The starting design is an antibody Fv set against the YcgL domain-containing protein PMI1171 of Proteus mirabilis. Every structure and binding effect described here is predicted by computer, not measured in a laboratory.

Target sequence: MKMICAIYRSTKRDQTYLYIEKKDDFSRIPEELLQSFGEPQFAMLLDLAQRQRLANADIEKVKQALTDQGFYLQVPPPVESMLNAYLDELKNSEKTE

Starting design: VH: QVQLQESGPGLVKPSETLSLTCTVSGFSLTKYNLHWVRQAPGKGLEWLGVIYLLGDTDYNTPFTSRLTISVDTSKNQFSLKLSSVTAADTAVYYCARDDSGALVHWGQGTLVTVSS VL: EIVLTQSPDFQSVTPKEKVTITCRASQSVLDMLHWYQQKPDQSPKLLIKHISTLASGIPSRFSGSGSGTDFTLTINSLEAEDAATYYCQQSLDGVVTFGQGTKLEIK

Predicted complex (target, then binder):
């Protein structure tokens, strides 16, 4: 059987995505979440039943969240991780100067 | 301005791997879904597959064992590899960018001929 | 797999006539149905997205209608430059299919 979800990109927050059960049906998403998410930009429809993995999310957590609350919010990795990678890059550049 | 341009060899021998590259400009590869479509001479459009902005892929069923679509963000490119080609794979190959399910922006296409 | 069937396969038409092309889906595609025009040796060009929304730069003589499984592309008062092959396309579940095409020629 199919389990199609609709995925939207945030206009206010980078690397932030909202998975919902039905395209253009935001009725199960908390109002506060929608306000902080911004105007959703439709990105794709995806059938979760025909795949074992997602490239950027835990598919079982996504399926469970869609079943339990009707949406899944994907946020970017912690800022510390990205900052540390950038600082390491700067240190390597200073070394080679 | 959004542009897509296919490149690769125009002639491929049977049983070898067809490799094509689409070079893009005017948009970020990681913010859009990206498709390959082909058209055999005198025939209709045949969808091959998509790489989604989040990195997942879907391939048209006849091609699942032979087709790989990938992205190289450092080069502003995404690529198609089709293994074990035959004369039936002779076609014009297009890359295209998805806007809400519609393929709004297309490359100009590149002819690939599979021949000994 | 969702199959799109266009009618007719071929139509020879007189300028200024109204032309209708149909696309039938094997199952509901909701509003995820789009139309393309392709002239010889050119890339396909998006005409209409989501059943009825005209793409940027497309003349108003083109229109689309329908719902669910039955869709129509209409050219109201055909121009000579509209001689081309037309395709419908669905994008319901991330997987794409095209109709087989409808070729329009000028009489």
């Amino acid at each position: 059987m199919k389990m199609i979800c609709a995925i939207y990109r945030s206009t206010k927050r980078d690397q932030t995505y909202l998975y919902i059960e039905k395209k253009d049906d935001f009725s199960r998403i908390p109002e506060e979440l929608l306000q902080s998410f911004g105007e959703p930009q439709f990105a794709m429809l995806l059938d979760l039943a025909q795949r074992q993995r997602l490239a950027n999310a835990d598919i079982e957590k996504v399926k469970q969240a869609l079943t339990d609350q009707g949406f899944y919010l994907q946020v970017p990795p912690p800022v510390e991780s990205m900052l540390n990678a950038y600082l390491d890059e700067l240190k390597n550049s200073e070394k080679t100067e | 301005q959004v542009q897509l341009q296919e490149s690769g060899p125009g002639l491929v021998k049977p049983s070898e791997t067809l490799s094509l590259t689409c070079t893009v400009s005017g948009f970020s590869l990681t913010k859009y879904n990206l498709h390959w479509v082909r058209q055999a001479p005198g025939k209709g459009l045949e969808w091959l597959g998509v790489i989604y902005l989040l990195g997942d892929t879907d391939y048209n069923t006849p091609f699942t064992s032979r087709l790989t679509i990938s992205v190289d963000t450092s080069k502003n490119q995404f690529s198609l590899k089709l293994s074990s080609v035959t004369a039936a794979d002779t076609a014009v190959y297009y890359c295209a960018r998805d806007d809400s399910g519609a393929l709004v922006h297309w490359g100009q296409g590149t002819l690939v001929t599979v021949s000994s | 797999e969702i199959v799109l069937t266009q009618s007719p396969d071929f139509q020879s038409v007189t300028p200024k006539e109204k032309v209708t092309i149909t696309c039938r889906a094997s199952q509901s595609v909701l509003d995820m149905l789009h139309w393309y025009q392709q002239k010889p040796d050119q890339s396909p060009k998006l005409l209409i997205k989501h059943i009825s929304t005209l793409a940027s730069g497309i003349p108003s003589r083109f229109s689309g209608s329908g719902s669910g499984t039955d869709f129509t592309l209409t050219i109201n008062s055909l121009e000579a430059e509209d001689a081309a092959t037309y395709y419908c396309q669905q994008s319901l579940d991330g997987v794409v299919t095209f109709g087989q095409g409808t070729k329009l020629e000028i009489k």

Numbering is sequential along each chain. Binder residues are marked VH or VL, and all others belong to the target.

CDR-H2 makes much of the contact. VH Tyr52, VH Leu53 and VH Leu54 gather around target Met44, VH Asp56 lies against the target's Leu54–Ala55 loop, and VH Asp58 forms a salt bridge with Arg51. VH Ser100 and VL Met32 meet Phe42, while VL Asp93 pairs with Lys2. Each round mutates the best design so far, called the reference, and only improvements are carried forward.

Round 1. VH Asn33 hydrogen-bonds to the Ala43 backbone, and VH Tyr52 rests on Met44 and Leu46. Does VH p.Asn33Tyr with VH p.Tyr52Val impair binding?

Result: Yes, predicted binding is severely impaired. No reliable binding mode emerges, and neither mutation can be singled out.

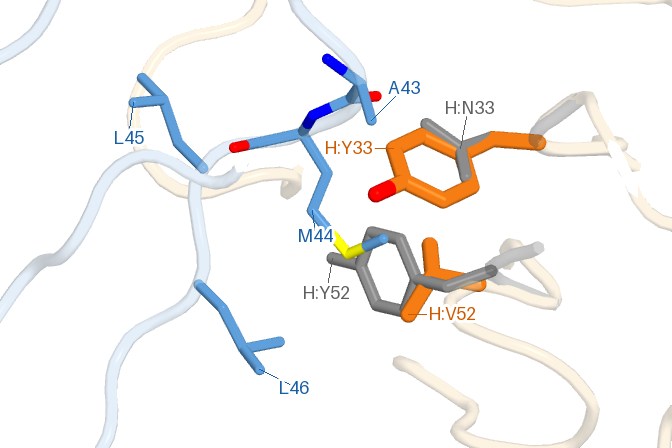
VH p.Asn33Tyr and p.Tyr52Val are overlaid on the earlier pose near Ala43 to Leu46, with old side chains gray, new ones orange and target residues blue. Here and below, any dashes link polar atoms that lie close in one sampled model; a bond that most other predictions lack is treated as absent in the text.

Round 2. VL Leu92 grazes Leu45. What's the likely effect of VL p.Leu92Ile?

Result: Likely no real change. Isoleucine brushes Ile4 and Leu45, so one light hydrophobic contact seems to replace another.

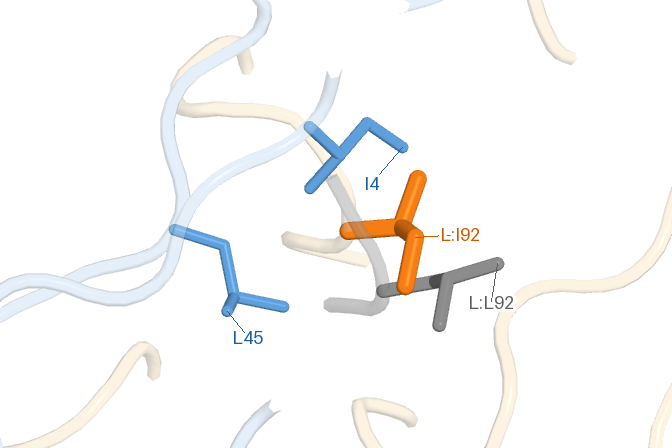
VL p.Leu92Ile is shown beside Ile4 and Leu45.

Round 3. VH Lys31 lightly touches Arg9, VH Gly55 skims Ala55, and VH Ser100 sits against Phe42. Tighter or looser binding after VH p.Lys31Tyr, VH p.Gly55Trp and VH p.Ser100Trp?

Result: Much looser in the prediction, with no convincing placement on the target. Three added aromatic side chains may be too much bulk.

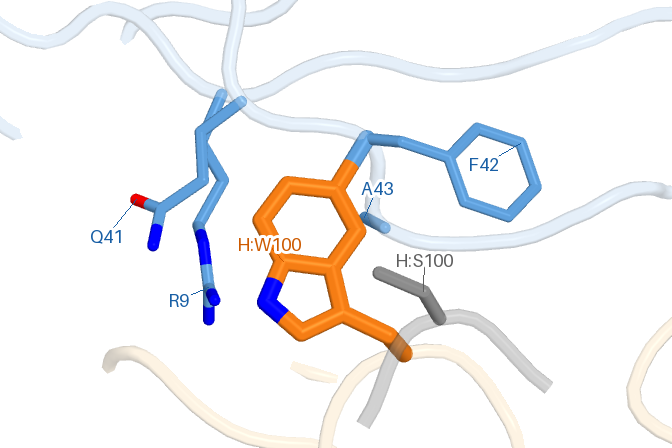
VH p.Ser100Trp is shown with Arg9, Gln41, Phe42 and Ala43.

Round 4. VH Asp56 lies against target Leu54 and Ala55, hydrogen-bonding to the latter's backbone. VL Asp93 pairs with Lys2 and contacts Ile4. How do VH p.Asp56Ile and VL p.Asp93Ser look for binding?

Result: Unremarkable, with predicted binding about unchanged. Isoleucine keeps the loop packing and reaches Arg51, while serine skims Leu45 to Asp47. New contacts, including a salt bridge from VH Lys31 to Asp14, may offset the lost polar bonds.

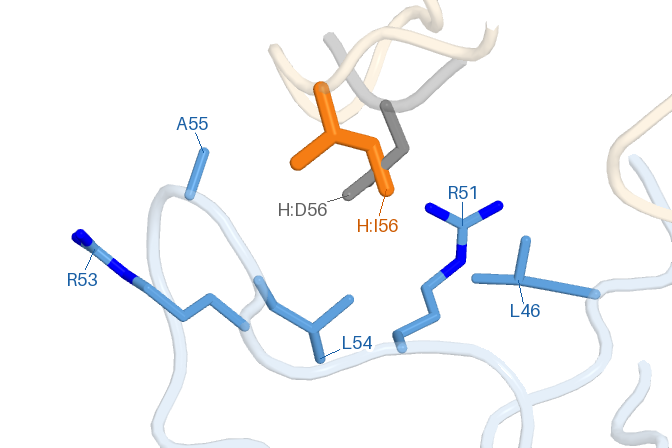
VH p.Asp56Ile is shown with target Arg51, Leu54 and Ala55.

Round 5. VH Asp58 forms a salt bridge with Arg51. Is the effect of VH p.Asp58Val on affinity positive, negative, or null?

Result: Strongly positive, as modelled, and this becomes the reference. Valine hardly reaches Arg51, which now hydrogen-bonds to VH Tyr52. VH Lys31 pairs with Asp14, and VH Leu54 trades Met44 for Ile7. The gain may come from this wider resettling, since valine's own contact does not explain it.

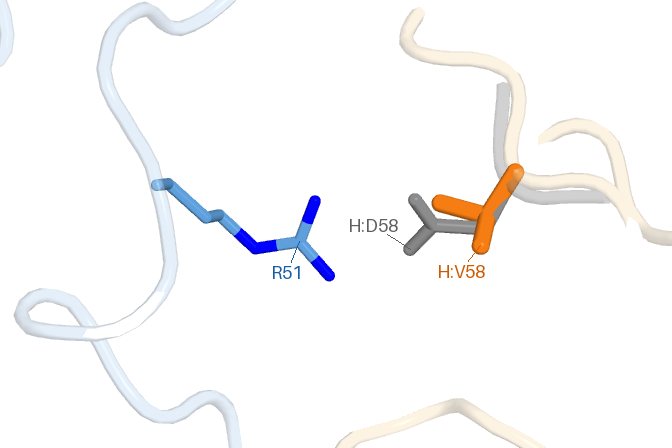
VH p.Asp58Val is shown near Arg51, with the old binder overlaid on the new pose.

Round 6. VH Tyr32 leans on Arg9, VH Gly101 grazes Ala43, and VL Leu92 brushes Lys2, Ile4 and Leu45. Do VH p.Tyr32Gln, VH p.Gly101Tyr and VL p.Leu92Tyr impair binding?

Result: Yes, computed binding falls sharply. VH Tyr101 gains packing against Phe42, Met44 and Leu45, but VH Gln32 holds no stable contact and VL Tyr92 only skims Leu45. Losing the ring against Arg9 is one possible cause.

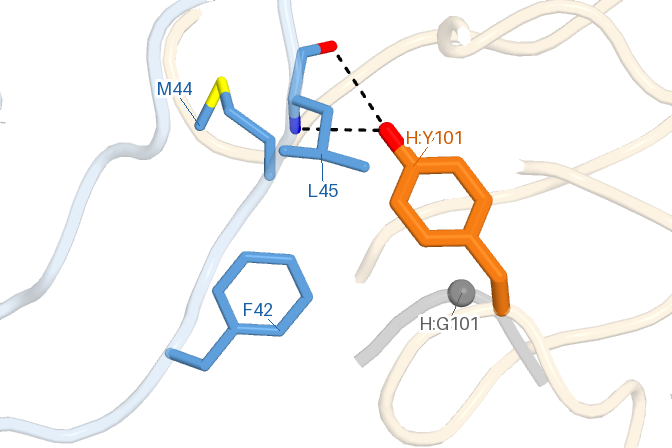
VH p.Gly101Tyr is shown with Phe42, Met44 and Leu45.

Round 7. VH Asp56 still holds the target's Leu54–Ala55 loop. What's the likely effect of VH p.Asp56Tyr?

Result: Likely a large loss in binding. No dependable complex is predicted, perhaps because the ring is too large for a site that accepts aspartate or isoleucine.

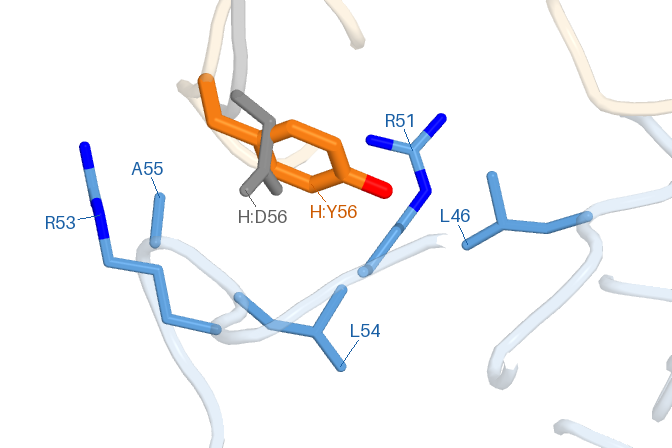
VH p.Asp56Tyr is overlaid on the earlier pose near target Arg51, Leu54 and Ala55.

Round 8. VH Tyr32 rests against Arg9. Tighter or looser binding after VH p.Tyr32Leu?

Result: Far looser, as predicted, and the binder's position becomes uncertain. A flat aromatic ring probably suits the arginine better than branched leucine does.

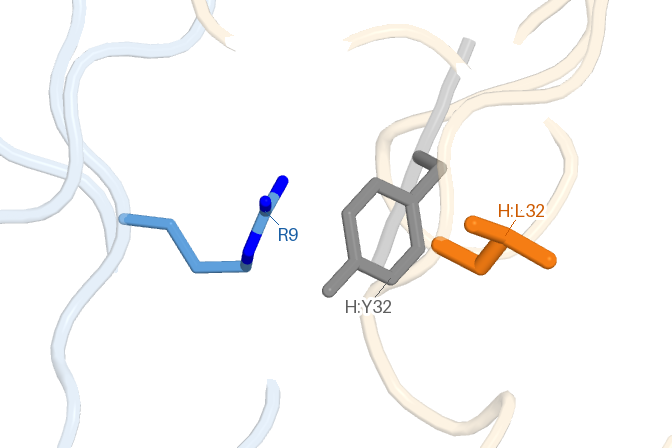
VH p.Tyr32Leu is shown beside Arg9.

Round 9. VL Asp93 hydrogen-bonds to the Asp47 backbone, close to that residue's negative charge. How does VL p.Asp93Pro look for binding?

Result: Poor; modelled binding deteriorates. Proline lies along Leu45, Leu46 and Asp47, but the hydrogen bond goes, as does the one from VH Tyr52 to Arg51. Proline's rigidity and missing backbone NH may outweigh any relief from charge repulsion.

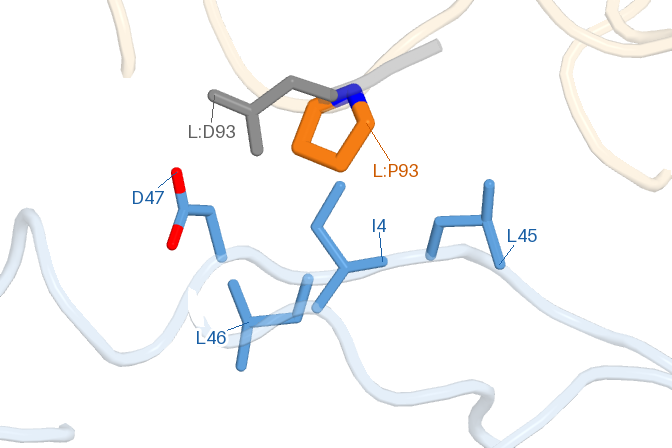
VL p.Asp93Pro is shown near Leu45 to Asp47, with the old binder overlaid on the new pose.

Round 10. VH Thr30 grazes Tyr17 and VH Asn33 grazes Met44. VH Leu53 nestles against Tyr17 and Ala43, its backbone hydrogen-bonded to Tyr17. Is the effect of VH p.Thr30Val, VH p.Asn33Gln and VH p.Leu53Asp positive, negative, or null?

Result: Strongly negative for predicted affinity. Aspartate bonds with Arg9 and Tyr17, glutamine makes only glancing contacts, and valine makes no lasting one. Burying a charge in leucine's place may be costly, though that mutation is not isolated.

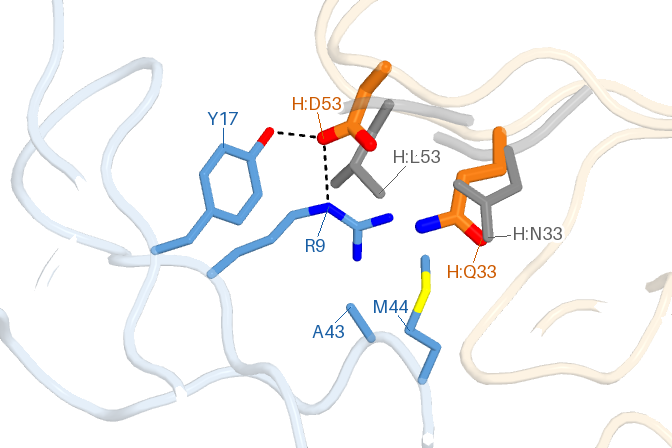
VH p.Leu53Asp and p.Asn33Gln are shown near Arg9, Tyr17, Ala43 and Met44, with the old binder overlaid on the new pose.

Round 11. VH Lys31 pairs with Asp14 and bonds through its backbone to Arg9. VH Val58 skims Arg51, and VL Asp31 pairs with Lys23. Do VH p.Lys31Asn, VH p.Val58Asp and VL p.Asp31Glu impair binding?

Result: No; predicted binding is left intact. Asparagine gives up Asp14 but keeps the backbone bond and settles against Arg9. Aspartate regains the Arg51 bridge, and glutamate retains Lys23. These exchanges may balance out.

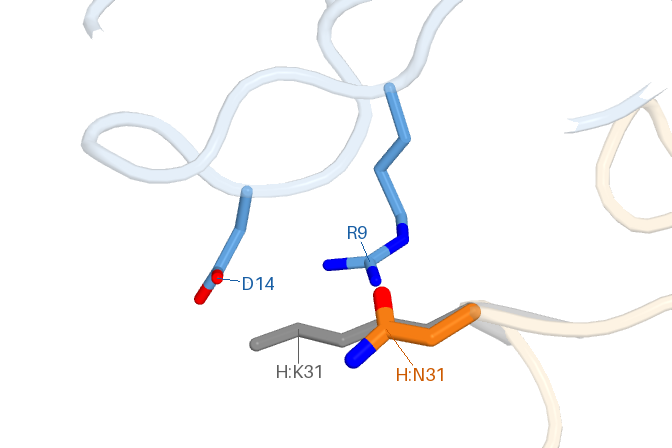
VH p.Lys31Asn is shown with Arg9 and Asp14.

Round 12. VH Asp56 contacts target Leu54 and Ala55, with a hydrogen bond to the Ala55 backbone. What's the likely effect of VH p.Asp56Ser?

Result: Likely a steep loss in binding. Serine scarcely reaches Ala55, and VH Leu54 leaves Ile7. Serine appears too short to hold the loop.

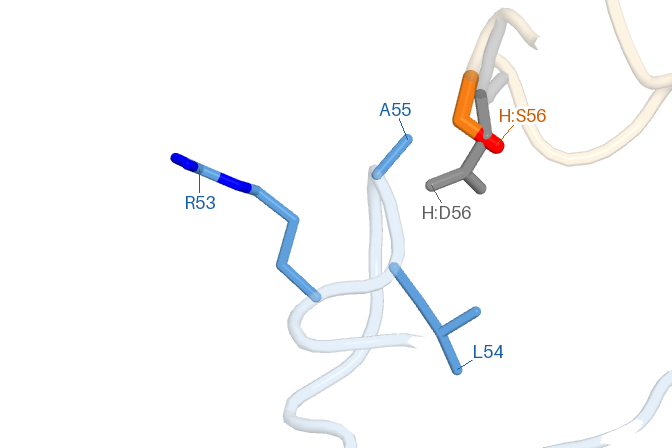
VH p.Asp56Ser is shown with target Arg53, Leu54 and Ala55.

Round 13. VH Lys31 bonds with Arg9 and Asp14, while VH Tyr52 covers Met44 and Leu46 and hydrogen-bonds to Arg51. Tighter or looser binding after VH p.Lys31Arg and VH p.Tyr52Thr?

Result: Tighter in the model, so both enter the reference. Arginine loses the Asp14 bridge but lies against Arg9 despite their like charges, and hydrogen-bonds to Gln41 and the Ser10 backbone. Threonine keeps only Met44, which VH Leu53 now also contacts. Arginine's extra hydrogen bonds or threonine's smaller size could be responsible.

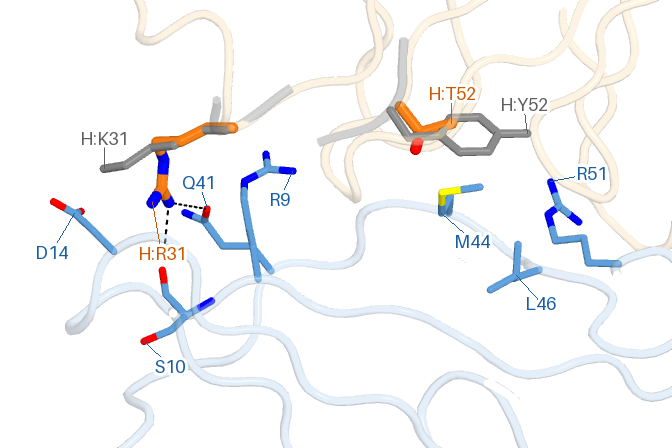
VH p.Lys31Arg and p.Tyr52Thr are shown with Arg9, Ser10, Gln41 and Met44.

Round 14. VH Val58 brushes Arg51, VL Asp31 pairs with Lys23, and VL Leu92 now presses on Leu45. How do VH p.Val58Asp, VL p.Asp31Glu and VL p.Leu92Ser look for binding?

Result: Promising: predicted binding improves, and all three are kept. VH Asp58 and VH Asp56 both pair with Arg51, glutamate retains Lys23, and serine only grazes Ile4 and Leu45. VH Arg31 gains a bridge to Asp14 and VL Asp93 one to Lys2, while VH Tyr32 leaves Arg9. The added salt bridges plausibly help, and the best residue at VH 58 may depend on its surroundings.

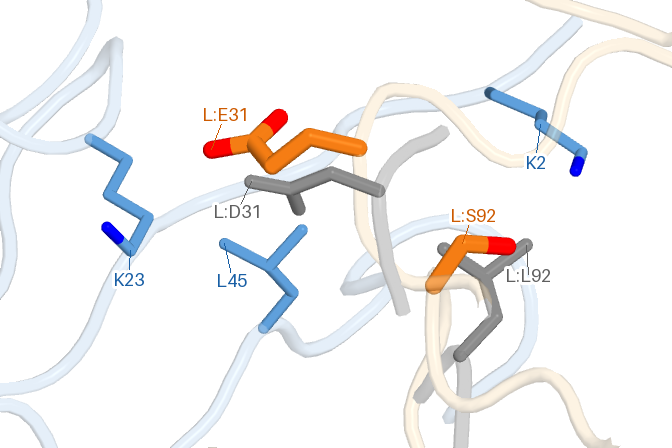
VL p.Leu92Ser and p.Asp31Glu are shown with Lys2, Lys23 and Leu45.

Round 15. VH Tyr32 now lightly touches Gln41. Is the effect of VH p.Tyr32His on affinity positive, negative, or null?

Result: Essentially null, as computed. Histidine makes no persistent contact. With the Arg9 packing already gone, there is probably little to lose.

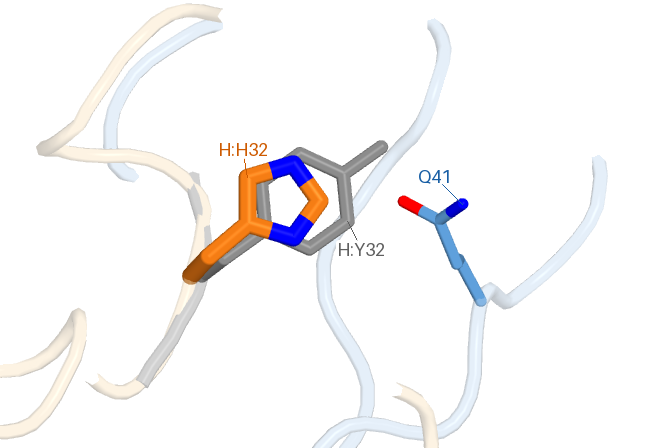
VH p.Tyr32His is shown beside Gln41.

Round 16. VH Asp56 engages target Arg51, Leu54 and Ala55, and VL Leu30 skims Leu45. Do VH p.Asp56Asn and VL p.Leu30Ile impair binding?

Result: Yes, binding is predicted to weaken. Asparagine keeps the hydrogen bond to the Ala55 backbone but loses the Arg51 bridge and the Ala55 packing. Isoleucine still skims Leu45, making the VH mutation the likelier, though unproven, cause.

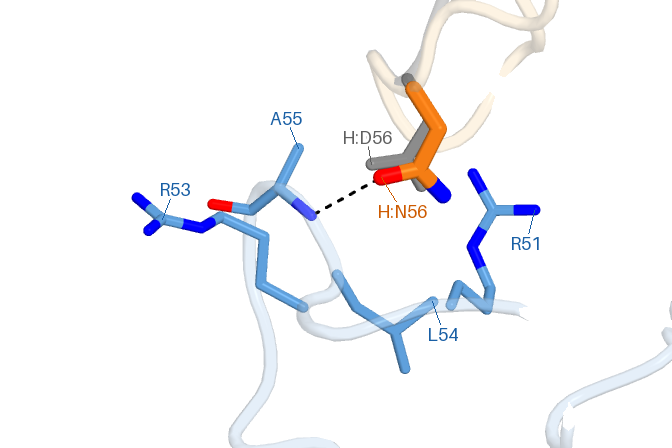
VH p.Asp56Asn is shown with target Arg51, Leu54 and Ala55.

Round 17. VL Asp93 pairs with Lys2 and shares a backbone-to-backbone hydrogen bond with Asp47. What's the likely effect of VL p.Asp93Asn?

Result: Likely no real change. The backbone bond survives while the salt bridge goes, suggesting that the charge is dispensable.

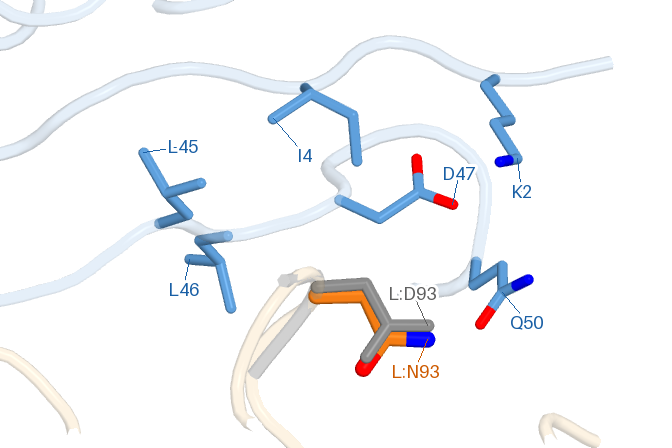
VL p.Asp93Asn is shown with Lys2, Ile4 and Asp47.

The best design comes from round 14 and is predicted to bind far better than the start. It carries VH p.Lys31Arg, VH p.Tyr52Thr, VL p.Asp31Glu and VL p.Leu92Ser, with VH 58 back to aspartate.

Final design: VH: QVQLQESGPGLVKPSETLSLTCTVSGFSLTRYNLHWVRQAPGKGLEWLGVITLLGDTDYNTPFTSRLTISVDTSKNQFSLKLSSVTAADTAVYYCARDDSGALVHWGQGTLVTVSS VL: EIVLTQSPDFQSVTPKEKVTITCRASQSVLEMLHWYQQKPDQSPKLLIKHISTLASGIPSRFSGSGSGTDFTLTINSLEAEDAATYYCQQSSDGVVTFGQGTKLEIK

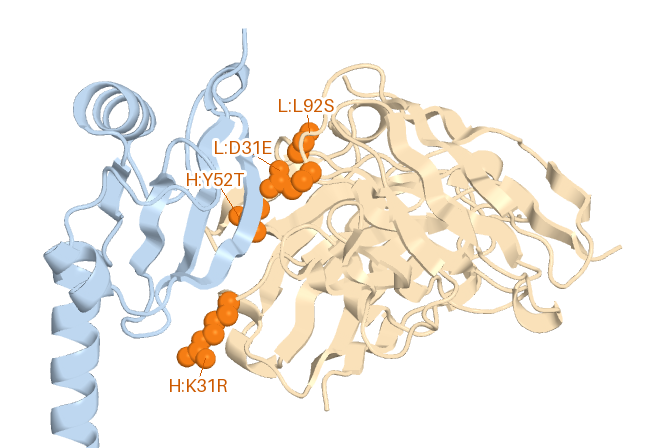
The final complex shows the target in pale blue, the binder in pale orange and the changed side chains as orange spheres.

Against this target, the predictions favor an interface built on CDR-H2. VH 56 wants a medium-sized side chain that fits against target Leu54 and Ala55, and aspartate there can also join VH Asp58 in pairing with Arg51. Leucines at VH 53 and 54 cover the patch formed by Ile7, Tyr17 and Ala43, and threonine at VH 52 suffices for Met44.

Around this core, the favored design sets VH Arg31 against Arg9 and Asp14, an acid at VL 31 against Lys23, and VH Ser100 and VL Met32 against Phe42. VL 93 and VL Gly94 bond backbone to backbone with Asp47 and Leu45, with either aspartate or asparagine serving at VL 93.

The predictions disfavor tyrosine or serine at VH 56, proline at VL 93, and removing the VH Tyr32 ring while it rests on Arg9. Less certainly, because they appear only in combined mutations, they also argue against a charge at VH 53 and several bulky aromatic additions at once.